# Tuning a nanobody against bacterial NusG

The binding site on NusG, a bacterial transcription termination/antitermination protein, poses a problem of mixed chemistry. Aliphatic and aromatic side chains from strands and loops form a greasy surface, with lysine, arginine and glutamate close by. A binder has to cover the nonpolar part without leaving polar groups buried and unpaired. Every structure and binding outcome described here was computed rather than measured.

Target sequence: MAHRWYIVHTYSGFEEKVKKALEERIKQFGKEEFFSEILVPTEKVIEIVKGEKRTTSRRFYPGYILVKMELNDETWHLVRNTPKVTGFVGGQKPIPLPEEEAQKIIDRVREGAVKPRPKYQFEPGDRVRVIEGPFANFHGVVDEVKPEKGKVRVLVSIFGRETPVELEFSHITKI

Starting nanobody (VHH): DVQLVESGGGLVQPGGSLRLSCAASESISSDQIWAWYRQGPGEQRELVAVIMDPRITFYADSVKGRFTISRDNAKNMVYLLMSNLRPEDTAVYYCNRLEDSPWGQGTQVTVSS

Predicted complex (target, then binder):
């Protein structure tokens, strides 16, 4: 049968360990012909904190990995019994991720490995949610970006009024 | 723990449409994967539709082409638009963060003539 992409749920923080363990189990059980690829959806990001440039990895779907495989009773159990795996998305009847949708994730992973992106990429007009501070959970639109200060002015919607608020990059997220 | 409130169910005739809503008590972000499930009488809960941002959606074969999952992160909402409903779609419908949150009460959808 054709190999298809499936989403596998893991404990958050164990995605790379699960990938390694699954690869070892596939070899141990002689099932290499049923598996094509195991992908941890991560990308490298560049963070600038007070003039220091750091490259870190970000998991953009924490707690999930993608596995391209032929699904049958043996392979289902092989994956499910891997340490720190909680199961397939869909349980006993996993729903395969269509190839064209999986390619979007694959491209993001591969581009991020070669061209790390800035951790914070805000532009005027971006819709954002405030995630820390007195305006937490309010929404707004980016008005001005001050990259050298690590700050952004957001027009925060409060009771139907737009209020300009200066916020740190780390205190907002795109929506 | 996030609390989930499903709504929008009801009694409809075959071929009808319904829009289900799921309100989350906490903020919804683009790194979360959300889904709708359903449970028919005497059956196990089954996954029906999945949404990943940005704009990645996929469906169980039984509903493909008839159901559309969507989300509005700004409103902390996940939706399921159901069209061309059939009697076999009769079930209690639940939303969830891919089984990573407590289940809500669900919303009953009944399709009968």

Residues are numbered sequentially along each chain, not by an antibody scheme. Mutations always refer to the nanobody, and each candidate was made from, and compared with, the best design so far, called the working design.

In the starting model, CDR2 lay against the target's Ile7, Tyr61, Ile95–Pro98 stretch and the helix carrying Glu101, Lys104 and Ile105. CDR1 and CDR3 met at the target's Tyr64. From the framework, Leu47 covered the target's Val89, Gly90 and Ile95, and Glu46 formed a salt bridge with its Lys93.

## 1. F58L

F58L ranked worse than the starting design. In CDR2, Phe58 had rested against the target's Ile7, Ile95, Leu97 and Pro98, whereas leucine kept only Ile95 and Leu97. Leucine is also hydrophobic, but its branched shape may have suited this surface less well than a flat ring.

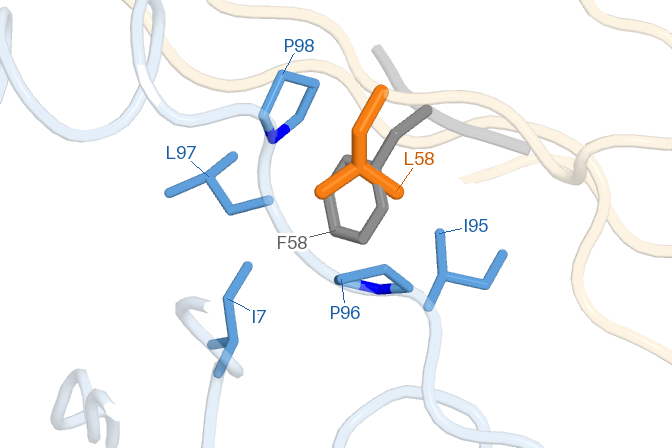
F58L beside the target's Ile7 and Ile95–Pro98, with the old side chain in gray, the new one in orange and target residues in blue. Each close-up shows one of several predicted models, with close polar atoms joined by dashes; the text follows the consensus of the predictions, so the two can differ.

## 2. D31G/T57S

D31G/T57S was predicted to be neutral and was not kept. Asp31 in CDR1 had packed against the target's Pro62, while glycine only grazed Phe60, Tyr61 and Pro62. In CDR2, threonine and serine at 57 both just brushed the target's Glu101. Neither original side chain appeared essential.

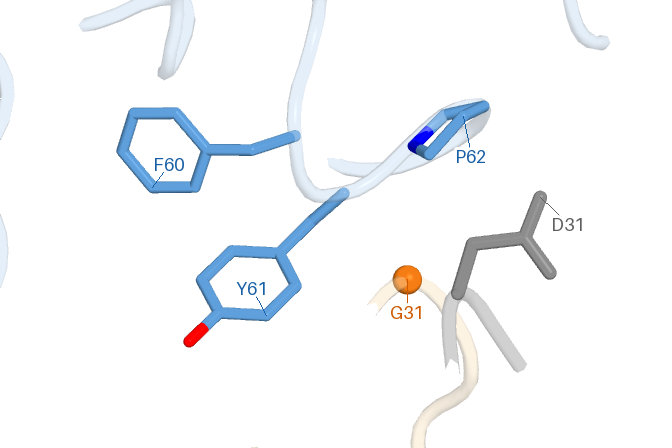
D31G near the target's Phe60, Tyr61 and Pro62.

## 3. D53Y/I56R

D53Y/I56R brought a large predicted loss. In CDR2, Asp53 had made a backbone hydrogen bond to the target's Tyr61, and Ile56 had lain along the helix at Glu101, Lys104 and Ile105. The candidate could not be placed reliably on the target, so its contacts are unknown. Added bulk, or a positive charge near the target's Lys104, could have been responsible.

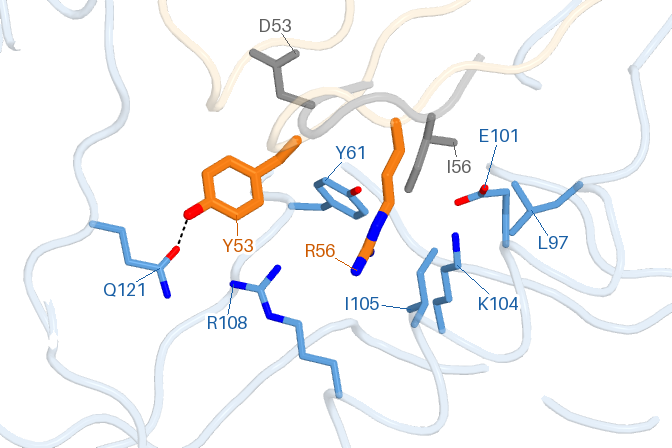
I56R and D53Y with target residues including Tyr61, Lys104, Ile105 and Arg108.

## 4. D31Q/P54F

D31Q/P54F was computed to be unfavorable. Gln31 traded packing on the target's Pro62 for glancing contact along its Arg58–Pro62 segment. Pro54 in CDR2 had skimmed the target's Tyr61, and phenylalanine found no stable partner, although Asp53 gained a hydrogen bond to Tyr61. Removing proline may have loosened the loop, but the two mutations were not separated.

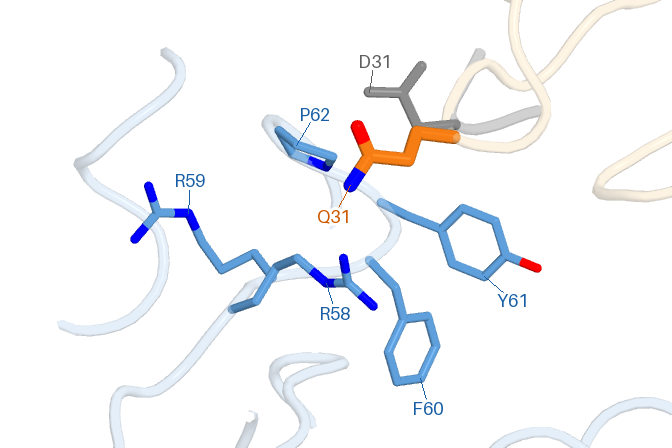
D31Q alongside the target's Arg58–Pro62 segment.

## 5. S29D/D53R

S29D/D53R ranked far worse. Ser29 in CDR1 had no consistent partner, and aspartate only just reached the target's Arg129. Arg53 lost the backbone hydrogen bond to the target's Tyr61 and sat near its Arg108, while Ile56 lost its packing on the target's Lys104. Repulsion between the arginines plausibly disturbed CDR2.

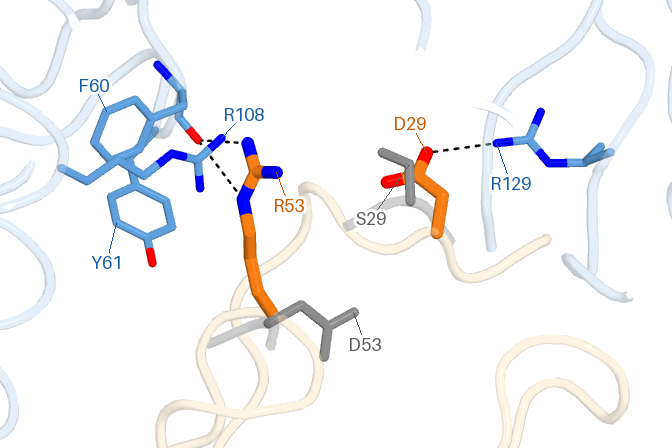
D53R and S29D with the target's Phe60, Tyr61, Arg108 and Arg129.

## 6. M52R/R55D

M52R/R55D was predicted to be strongly deleterious. In CDR2, Met52 had nestled among the target's Ile7, Tyr61 and Ile105, while Arg55 only skirted its Glu101 and Lys104. No trustworthy binding pose emerged. Burying arginine among nonpolar groups is usually costly, which makes M52R the likelier cause, though R55D may have contributed.

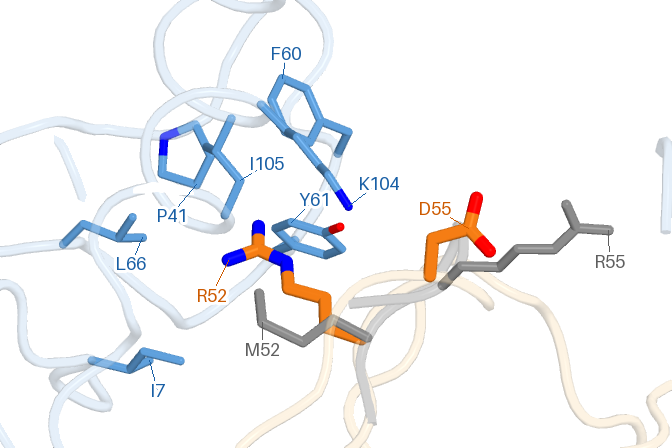
M52R and R55D laid onto the earlier design's pose, with target residues including Ile7, Tyr61, Lys104 and Ile105.

## 7. L98S

L98S gave a predicted gain and became the working design. Leu98 in CDR3 had packed on the target's Tyr64 and Val89, whereas serine merely brushed its His9. Elsewhere, the nanobody's Ile33 reached the target's Ile7, and its Arg97 gained a backbone hydrogen bond to Tyr64. The smaller side chain may have let its neighbors settle closer, showing that a residue can make hydrophobic contacts without being the best fit.

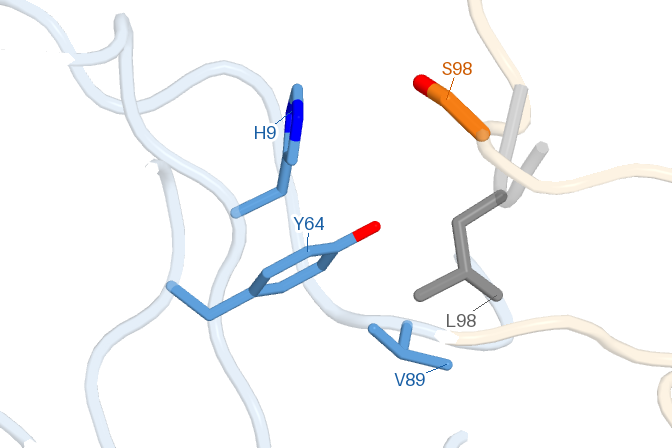
L98S beside the target's His9, Tyr64 and Val89.

## 8. D31G

D31G, now on the Ser98 background, left the ranking essentially unchanged and was not adopted. Packing on the target's Pro62 again gave way to faint contact with Phe60, Tyr61 and Pro62. As a single mutation, it suggested more directly that the aspartate contributed little.

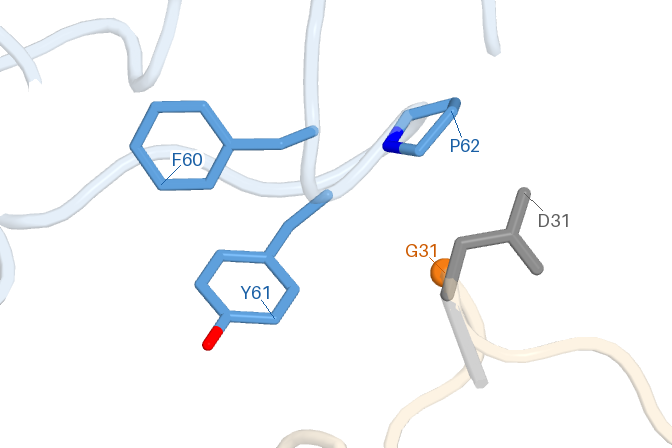
D31G with the target's Phe60–Pro62 loop segment.

## 9. I33L/R55K

I33L/R55K ranked below the working design. At CDR1 position 33, leucine kept the target's Tyr64 but exchanged Ile7 for Val89. Next to it, Gln32 gained packing on the target's Tyr61, and Asp31 lost Pro62. Lys55, like arginine, stayed at the fringe near the target's Glu101. The altered branching at 33 may have shifted CDR1, although it was not tested alone.

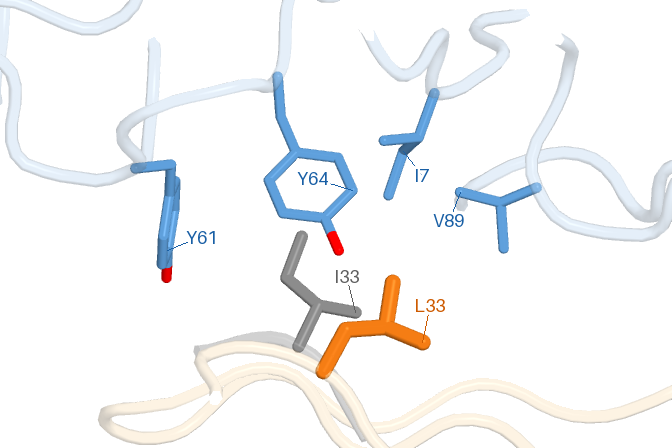
I33L among the target's Ile7, Tyr61, Tyr64 and Val89.

## 10. F58Y/D100N

F58Y/D100N was computed to make no real difference and was set aside. Tyr58 reproduced the ring's contacts with the target's Ile7 and Ile95–Pro98. In CDR3, Asp100 had grazed the target's His9 and Thr86, and asparagine packed on Thr86. Met52 also met the target's Ile105, and Arg55 made a backbone hydrogen bond to its Lys104, yet these additions did not lift the ranking.

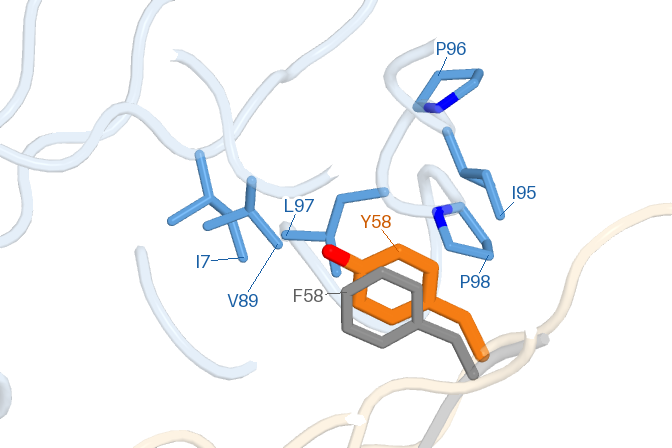
F58Y against the target's Ile7, Val89 and Ile95–Pro98.

## 11. S29Y/F58A

S29Y/F58A was predicted to be beneficial, and both mutations were carried forward. Where Ser29 had been unengaged, tyrosine hydrogen-bonded to the target's Arg129 and packed on its Thr173. Ala58 retained only the target's Ile95 and Leu97.

Other contacts shifted too. Ser27 gained a hydrogen bond to the target's Arg129, Thr57 a backbone hydrogen bond to its Glu101, and Met52 packing on its Ile105. The Ile33 and Arg97 contacts gained in candidate 7 disappeared. Tyrosine may have outweighed the missing ring, or alanine may have let CDR2 sit closer. Since leucine at 58 had ranked worse, smaller was not simply better there.

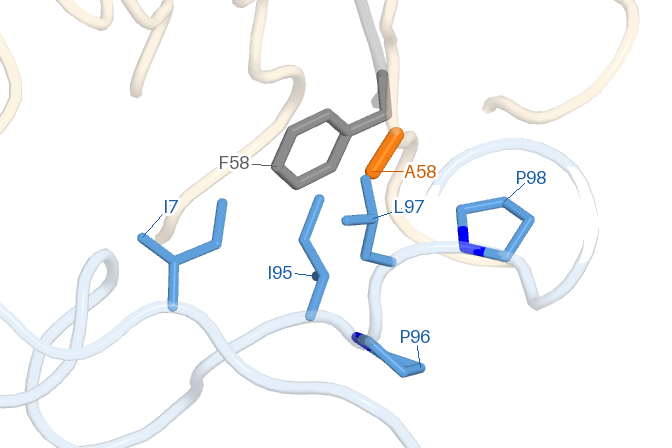
F58A facing the target's Ile7 and Ile95–Pro98.

## 12. D31E/D100L

D31E/D100L ranked better and became the working design. Glu31, one methylene longer than aspartate, packed on the target's Phe60 as well as Pro62. Asp100 had lacked a steady partner, whereas leucine packed on the target's His9, and Ser98 gained a hydrogen bond to its Tyr64. Longer reach in CDR1 and a nonpolar surface against the histidine ring could each have helped.

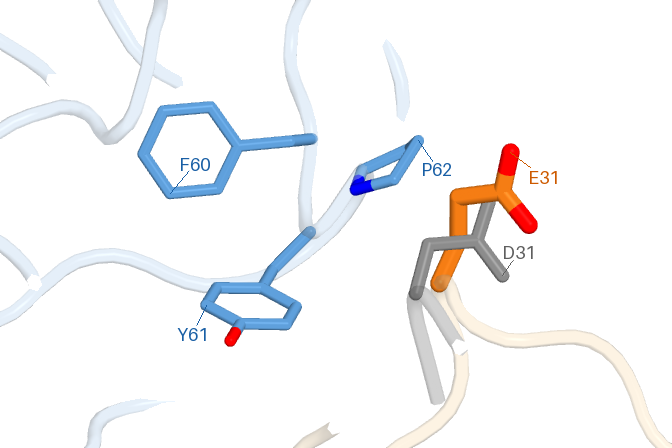
D31E next to the target's Phe60, Tyr61 and Pro62.

## 13. I56V

For I56V the prediction was neutral, and isoleucine was retained. Valine lay against the same target residues, Glu101, Lys104 and Ile105. A compact, beta-branched side chain seemed sufficient to cover this face of the helix.

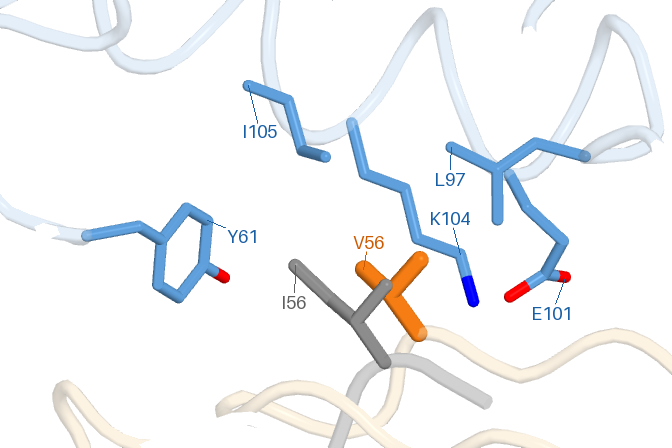
I56V with target residues including Glu101, Lys104 and Ile105.

## 14. Y29D/A58L

Y29D/A58L was computed to be strongly unfavorable. Asp29 gave up tyrosine's packing on the target's Thr173 and found nothing in its place. Leu58 contacted the target's Ile95, where alanine had contacted Leu97. Glu31 gained a salt bridge to the target's Arg58 but left Pro62, Met52 lost the target's Leu97, and the bridge from Glu46 to the target's Lys93 broke. Such scattered changes suggested that the whole nanobody had shifted.

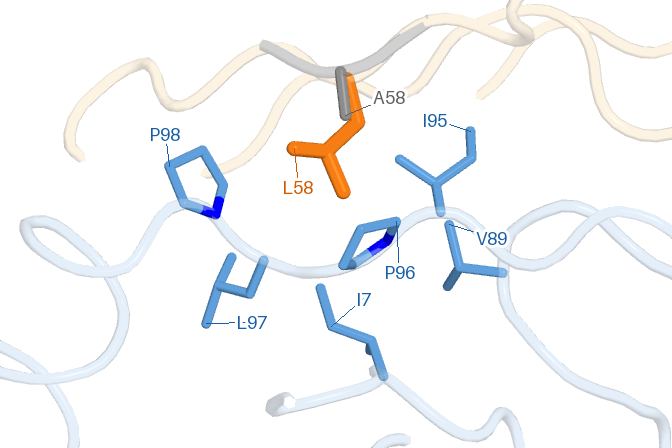
A58L with the target's Ile7, Val89 and Ile95–Pro98, the old binder laid onto the new pose.

## 15. D53M/I56F

A large predicted loss followed D53M/I56F. Met53 kept the backbone hydrogen bond to the target's Tyr61, and Phe56 still contacted its Glu101, Lys104 and Ile105, so the local contacts did not explain the result. However, Glu31 lost the target's Phe60 and Pro62, and Met52 lost its Leu97. The bulkier pair may have pushed nearby residues off the surface.

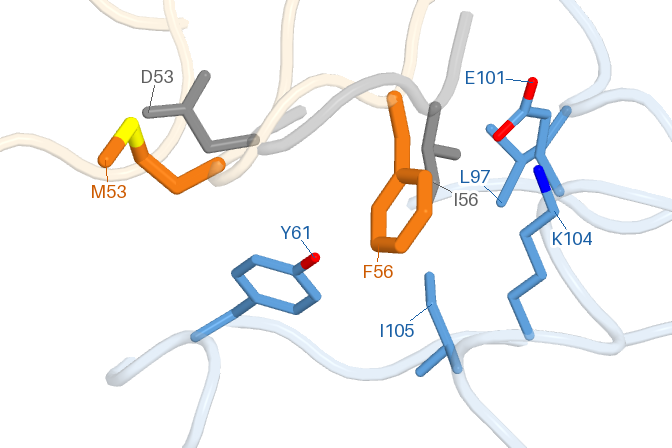
I56F and D53M with the target's Tyr61, Leu97, Glu101, Lys104 and Ile105.

## 16. R55N/R97P

R55N/R97P ranked level with the working design and was not kept. Asn55 lacked arginine's backbone hydrogen bond to the target's Lys104, and in CDR3 proline at 97 grazed the target's Tyr64 just as arginine had. Glu31 gained a salt bridge to the target's Arg58, and Ile33 packed on its Tyr61. Either the arginines mattered little or these contacts compensated.

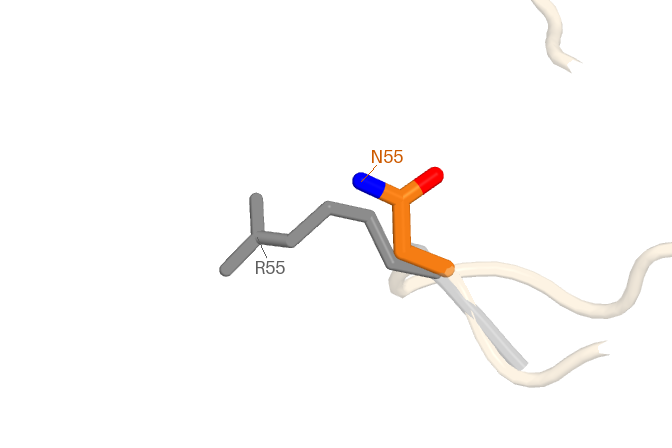
R55N, with no target residue close enough to be drawn.

## 17. S27D/S98D

S27D/S98D was predicted to be deleterious and was discarded. Ser27 in CDR1 had packed on and hydrogen-bonded to the target's Arg129, but aspartate held no steady contact despite its complementary charge. Asp98 preserved serine's hydrogen bond to the target's Tyr64 and its packing on Tyr64 and Val89. Meanwhile, Ala60 lost the target's Ile95, and Glu99 lost a hydrogen bond to the backbone of its Gly90. The lost Arg129 contact or a partly buried charge at 98 could account for the result.

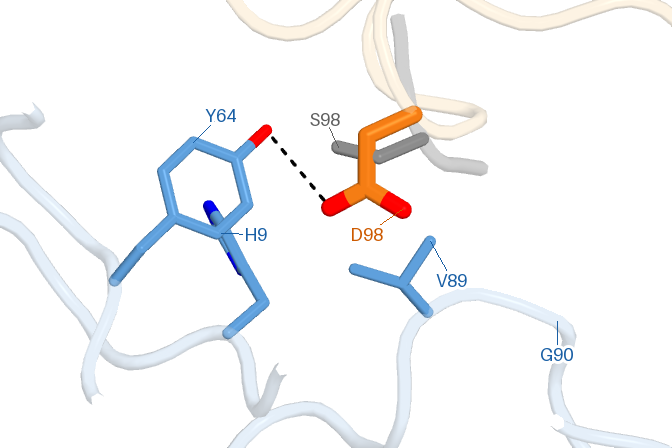
S98D with the target's His9, Tyr64, Val89 and Gly90.

## The resulting design and what the target favors

Candidate 12 was the best overall, carrying S29Y/D31E/F58A/L98S/D100L. It ranked far better than the start, and its interface was predicted with confidence.

Final sequence: DVQLVESGGGLVQPGGSLRLSCAASESIYSEQIWAWYRQGPGEQRELVAVIMDPRITAYADSVKGRFTISRDNAKNMVYLLMSNLRPEDTAVYYCNRSELSPWGQGTQVTVSS

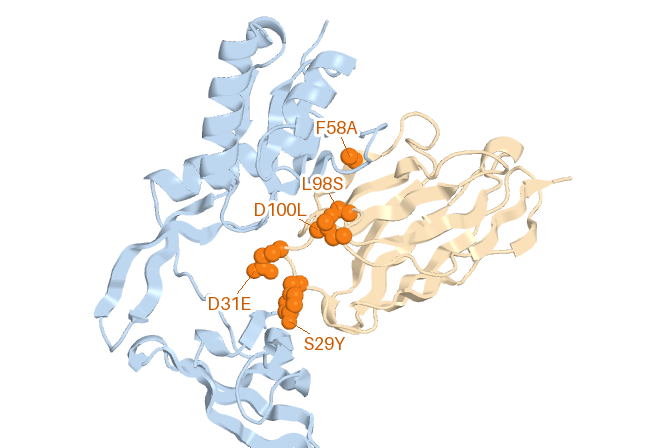
The whole final complex, with the target in pale blue, the nanobody in pale orange and the side chains that differ from the start as orange spheres.

The predictions favored a snug, nonpolar center. Met52 covered the target's Ile7, Tyr61, Leu97 and Ile105, Ile33 its Tyr64, and Leu47 its Val89, Gly90 and Ile95. Isoleucine or valine at 56 suited the target's helix, and no candidate that replaced Asp53 matched the working design. Position 58 accommodated an aromatic ring, or alanine when paired with Tyr29, while both leucine candidates ranked worse.

The clearest single preference was for small, neutral serine over leucine at 98, beside the target's Tyr64. Around the edge, the favored design placed Ser27 on the target's Arg129, Tyr29 on Thr173, Glu31 on Phe60 and Pro62, and Leu100 on His9, and it kept Glu46 paired with the target's Lys93. The mutations at 29, 31 and 100 arrived in pairs, so their individual worth remained uncertain.

The predictions argued against arginine at 52, 53 or 56, extra bulk at 53 and 56, and aspartate at 27, 29 or 98, though all of these were tested only in pairs. Overall, they favored side chains that fitted without displacing their neighbors over added size or charge.